Researcher: How does a nanobody grip a surface where oily aromatic rings lie among charged side chains? That is the problem posed by this excisionase from Streptococcaceae.

Target: MKENINNFPDVMVNKQELIEKYFPYFKVGTLNKYILNIADNEQFKHVILRPSTRMTMINVRGFYLYLRWCEKRRFK

Starting nanobody: QLQLVESGGGLVQAGGSMRLSCAASGSISNGIMGWHRQAPGKQRELVAAIFLVVIDYDDSVKGRFTISRDNTKNTVYLQMNSLKVEDTAVYYCARYRVGNPGEAYWGQGTQVTVSS

Modeller: It has to bury nonpolar surface while leaving polar groups with partners or water. All structures and outcomes here are computed, not measured. Numbering is sequential along each chain and follows no antibody scheme.

Researcher: Is the P101Y variant, in CDR3, a stronger binder?

Modeller: No, it is predicted to bind about as well. Proline touches the target's Pro24, while tyrosine meets its Lys21 instead, apparently an even trade. The start remains the current lead.

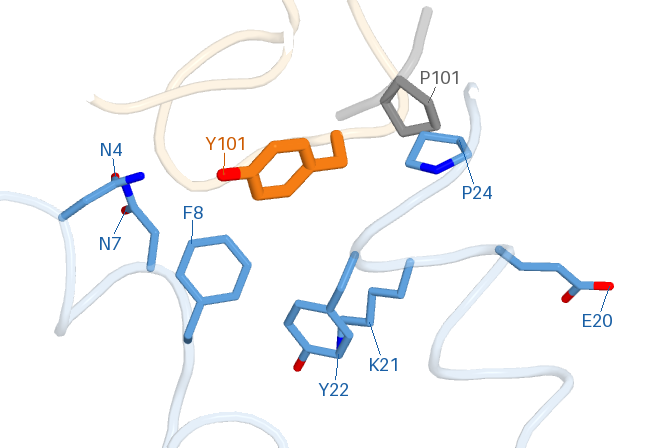
P101Y near target Lys21 and Pro24, with the old side chain gray, the new one orange and target residues blue. Each close-up shows one of several predicted models, with close polar atoms joined by dashes; the text counts only contacts that most of the models share.

Researcher: Would I32M, in CDR1, make the binder better?

Modeller: Probably, yes. Isoleucine reaches only Phe26 in a target loop, whereas the longer, flexible methionine also reaches Phe23, plausibly burying more aromatic surface. This becomes the current lead.

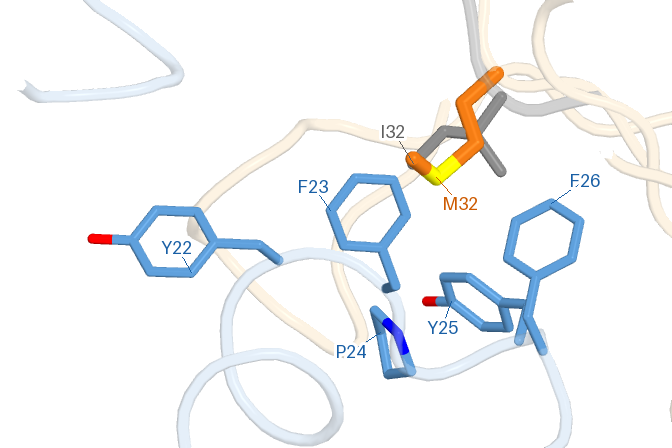
I32M beside target Phe23 and Phe26.

Researcher: Would S27I/F51M tighten or loosen the grip on the target?

Modeller: Loosen it greatly, by prediction. In CDR2, Phe51 nestles among target Phe8, Phe23, Phe26, Tyr64 and Leu67, and methionine loses Leu67. Binder position 27 only grazes target Met1 either way, so the missing ring is the likelier cause, though it is not isolated.

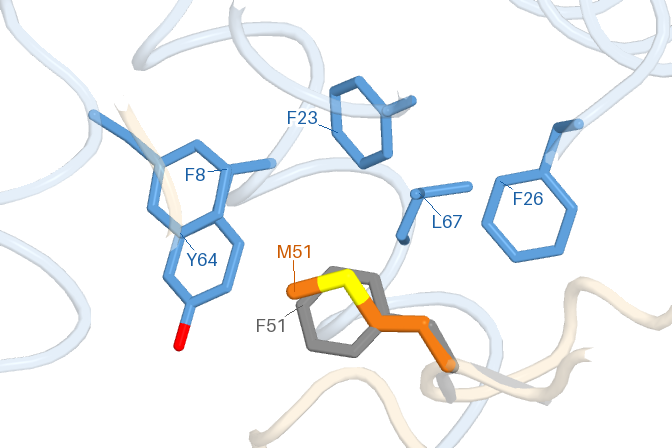
F51M among target Phe8, Phe23, Phe26, Tyr64 and Leu67.

Researcher: Is the F51Y variant a stronger binder?

Modeller: No, it is predicted to be far weaker. Contact with target Leu67 again disappears, although the binder's His36 picks up target Tyr25. A hydroxyl is probably hard to accommodate in this oily pocket.

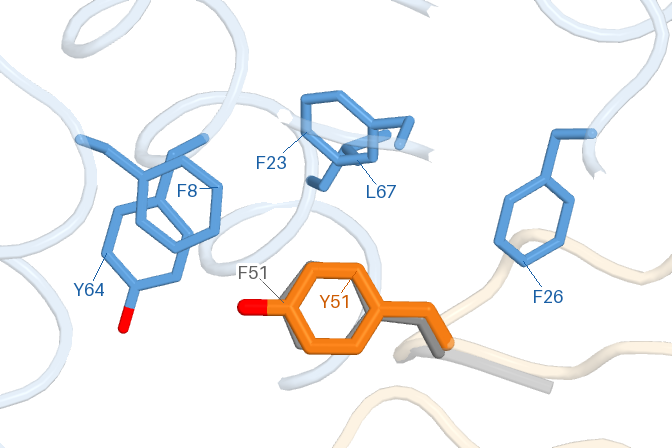
F51Y among target Phe8, Phe23, Phe26, Tyr64 and Leu67.

Researcher: Would D56N, in CDR2, improve the binder?

Modeller: Probably not; it looks far worse. Asp56 hydrogen-bonds to target Thr30 and the Lys27 backbone. Asparagine keeps those bonds, but binder Ala49 leaves target Phe26, and binder Val53 loses its backbone bond to target Tyr34. The negative charge near Lys27 may matter too.

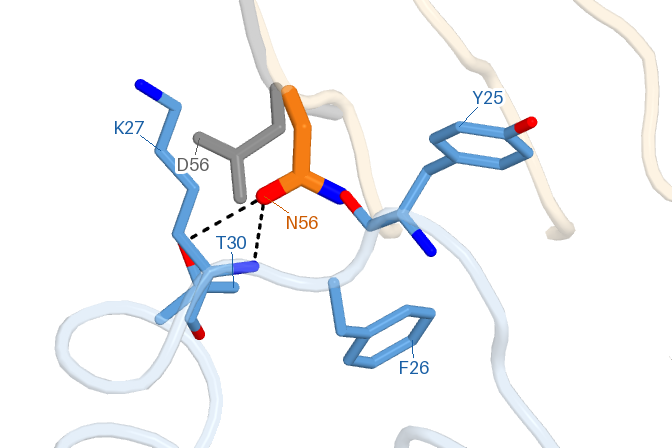
D56N beside target Tyr25, Phe26, Lys27 and Thr30.

Researcher: Would D56V tighten or loosen the grip?

Modeller: Loosen it sharply, the prediction says. No reliable bound arrangement emerges, perhaps because valine offers neither aspartate's charge nor its side-chain hydrogen bonds.

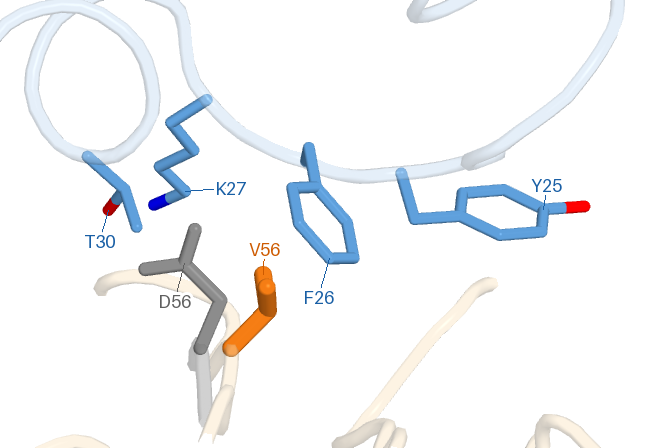
D56V with target Phe26, Lys27 and Thr30.

Researcher: Is the A49L/L52R variant, in CDR2, a stronger binder?

Modeller: No, its predicted binding is far weaker, and its placement is uncertain. Ala49 lies against target Phe26, and Leu52 against target Tyr64, Leu67, Arg68 and Glu71. Leucine might crowd Phe26, or arginine might repel Arg68; this trial cannot separate them.

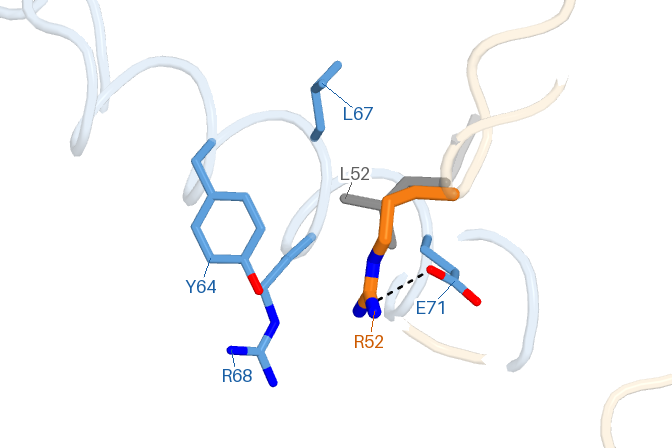
L52R with target Tyr64, Leu67, Arg68 and Glu71.

Researcher: Would V54M/D56Y make the binder better?

Modeller: Probably not; it looks much worse. Methionine extends valine's reach to target residues including Phe23, Leu31 and Phe63. However, tyrosine drops aspartate's hydrogen bonds, and target Lys27 loses its links to binder Tyr57 and Asp59. The added nonpolar contact seemingly cannot repay those polar losses.

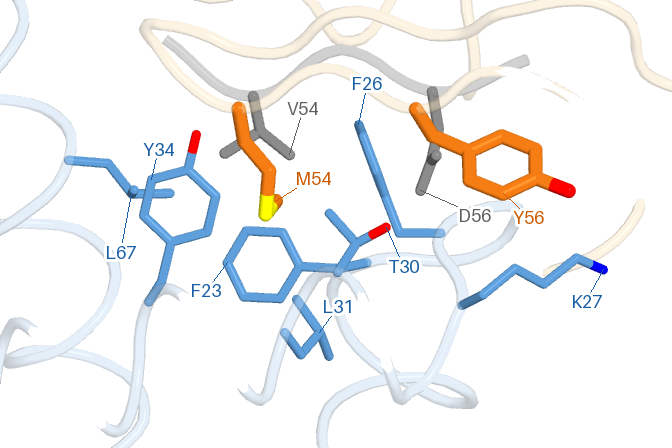
V54M/D56Y among target Phe23, Phe26, Lys27, Thr30 and Tyr34.

Researcher: Would Y96S, in CDR3, tighten or loosen the grip?

Modeller: Neither, likely, going by the prediction. Tyr96 rests against target Tyr25, and serine keeps that contact while adding a backbone hydrogen bond, so the ring seems dispensable. The current lead still carries only I32M.

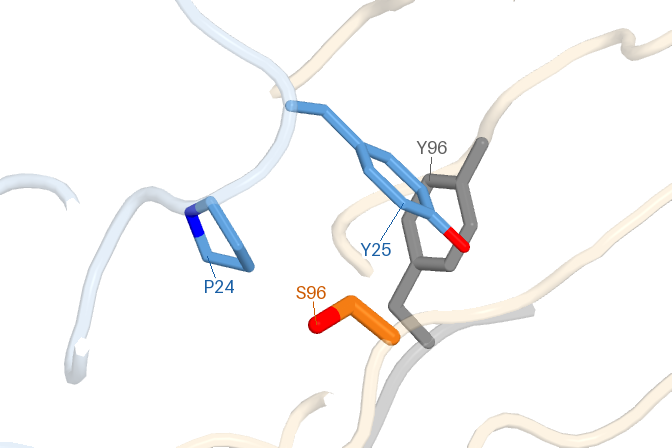
Y96S beside target Pro24 and Tyr25.

Researcher: Is the N30Q/L52W variant a stronger binder?

Modeller: No, it is expected to be weaker. In CDR1, glutamine trades asparagine's contact with target Glu3 for hydrogen bonds to Asn4 and Tyr64, while tryptophan keeps leucine's partners. Binder Phe51 loses target Phe8, and binder Arg95 its salt bridge to Glu3. Either replacement could be responsible.

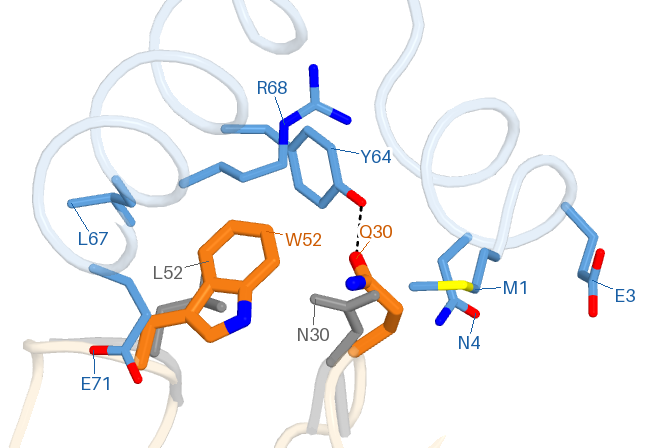
N30Q/L52W near target Glu3, Asn4, Tyr64 and Arg68.

Researcher: Would A49I make the binder better?

Modeller: Probably not; it looks far worse, and the complex cannot be modelled with confidence. Alanine already touches target Phe26, so a bulky, branched side chain presumably has no room.

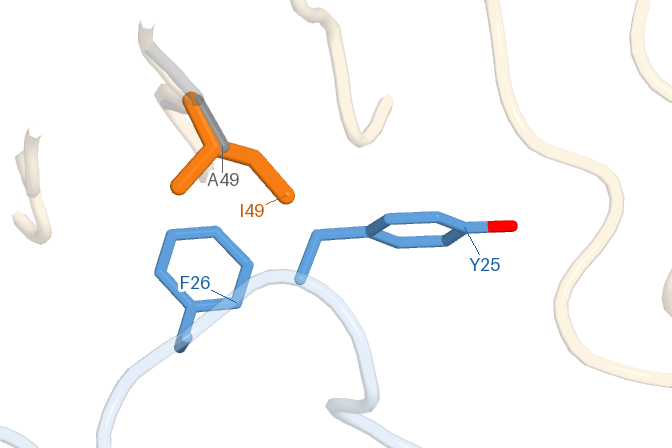
A49I laid onto the earlier design's pose, beside target Tyr25 and Phe26.

Researcher: Would V54E tighten or loosen the grip?

Modeller: Loosen it severely, by prediction, leaving no dependable binding geometry. Val54 sits among target Phe26, Tyr34 and Leu67, where stripping water from a carboxylate is likely to be costly.

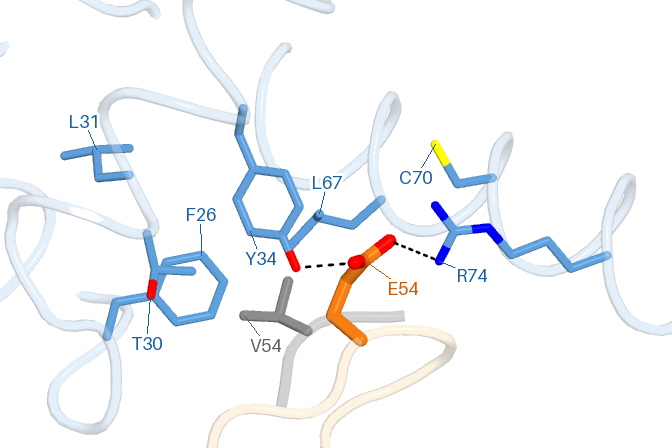
V54E with target Phe26, Tyr34 and Leu67.

Researcher: Is the V54I variant a stronger binder?

Modeller: Yes, it is predicted to be stronger. Isoleucine keeps valine's partners and adds target Phe23. Filling that space apparently outweighs losing binder Val53's backbone bond to target Tyr34 and binder Arg95's salt bridge. V54I joins I32M in the current lead.

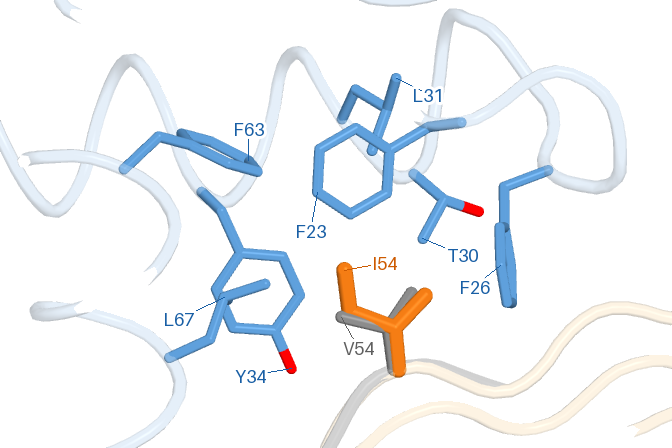
V54I among target Phe23, Phe26, Tyr34 and Leu67.

Researcher: Would D56N/Y96F make the binder better?

Modeller: Probably not; it looks far worse. Phenylalanine preserves the contact with target Tyr25, but asparagine loses aspartate's bond to the target's Lys27 backbone. Since D56N does similar damage alone, it is the main suspect.

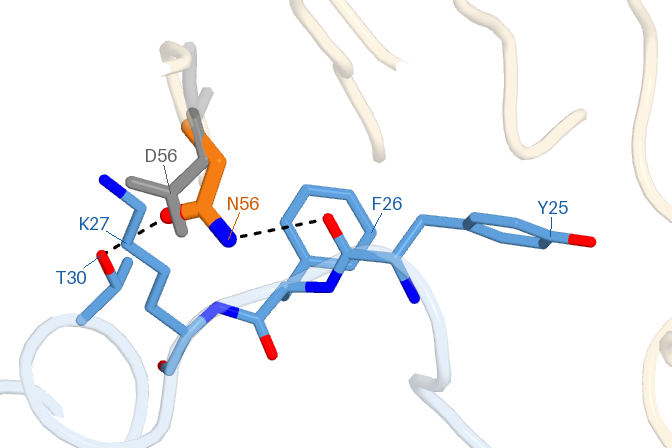
D56N near target Tyr25, Phe26, Lys27 and Thr30.

Researcher: Would N30E/N100R tighten or loosen the grip?

Modeller: Tighten it, the prediction says. Glutamate keeps asparagine's backbone bond to target Asn4, adds hydrogen bonds to Asn4 and Tyr64, and forms a salt bridge with Arg68. Binder position 100 only brushes target Lys21 before and after. The contacts point to Glu30, though neither replacement is isolated. Both enter the current lead.

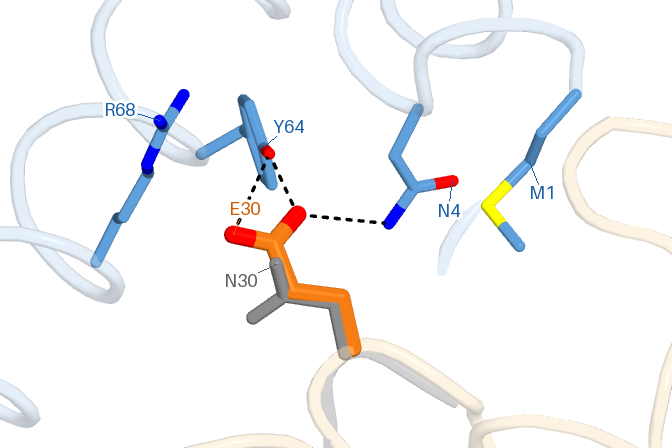
N30E beside target Asn4, Tyr64 and Arg68.

Researcher: Is the G99S/G102E variant, in CDR3, a stronger binder?

Modeller: No, it is modelled as weaker. Position 99 stays marginal, Glu102 loses glycine's backbone bond to target Tyr25, and binder Pro101 leaves target Lys21. The loop may need glycine's flexibility at one or both positions.

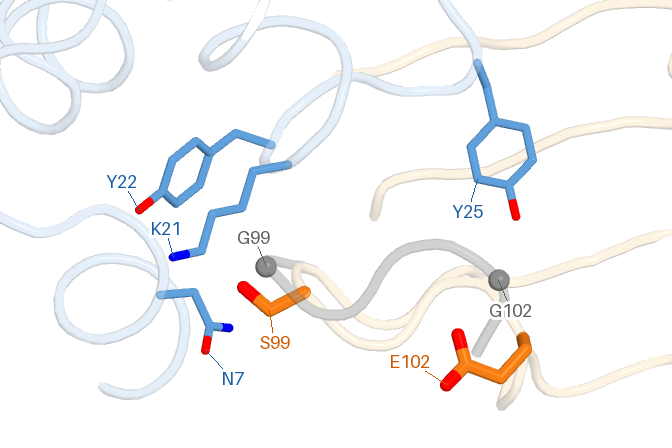
G99S/G102E near target Asn7, Lys21, Tyr22 and Tyr25.

Researcher: Would M32I make the binder better now?

Modeller: Probably not; it looks worse. Met32 here spans target Phe23, Tyr25 and Phe26, while isoleucine retains only Phe26, again suggesting that reach matters.

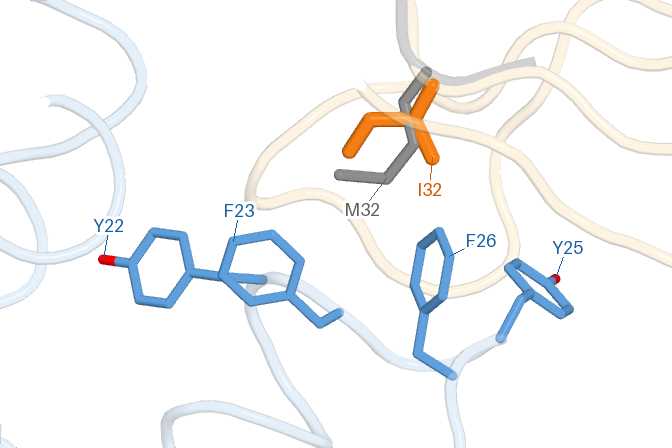
M32I beside target Phe23, Tyr25 and Phe26.

Researcher: Would E30Y/V98P tighten or loosen the grip?

Modeller: Loosen it, as computed. Tyrosine still touches target Asn4 and Arg68 but gives up glutamate's salt bridge and side-chain hydrogen bonds. Proline keeps valine's contacts with target Asn7 and Phe8, yet binder Met32 and Gly102 let go of target Tyr25. Both replacements may contribute.

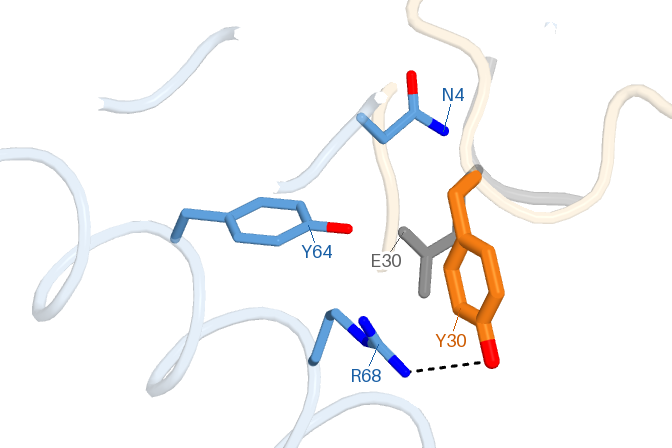
E30Y beside target Asn4, Tyr64 and Arg68.

Researcher: Which design ranks best overall?

Modeller: The one carrying N30E/I32M/V54I/N100R. It is predicted to be far better than the start, with a confidently modelled interface.

Its sequence: QLQLVESGGGLVQAGGSMRLSCAASGSISEGMMGWHRQAPGKQRELVAAIFLVIIDYDDSVKGRFTISRDNTKNTVYLQMNSLKVEDTAVYYCARYRVGRPGEAYWGQGTQVTVSS

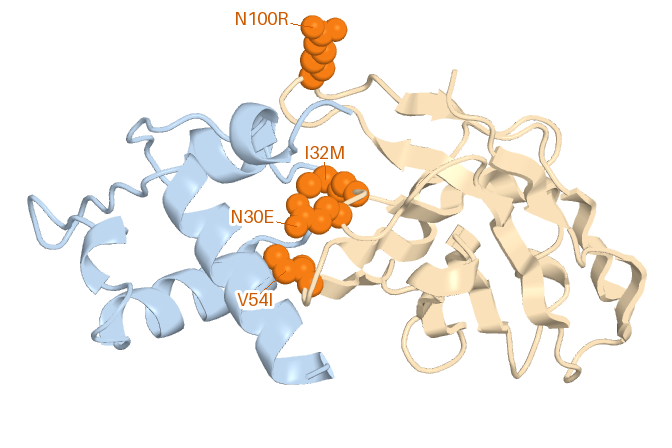
The whole final complex, with the target pale blue, the binder pale orange and side chains that differ from the start as orange spheres.

Researcher: What does this target want from a binder?

Modeller: The predictions favor a closely fitted nonpolar core against target Phe23, Phe26 and Leu67. On the binder, that means phenylalanine at 51, isoleucine at 54, methionine at 32 and a small alanine at 49. Around this core they favor aspartate at 56, facing target Lys27 and Thr30, and probably glutamate at 30, facing target Arg68. Binder positions 96 and 101 look more tolerant.

They disfavor bulk at 49, a hydroxyl at 51, a negative charge at 54 and giving up Asp56, even for asparagine. Keeping the binder's Leu52, Gly99 and Gly102 also looks prudent, though that rests only on paired replacements.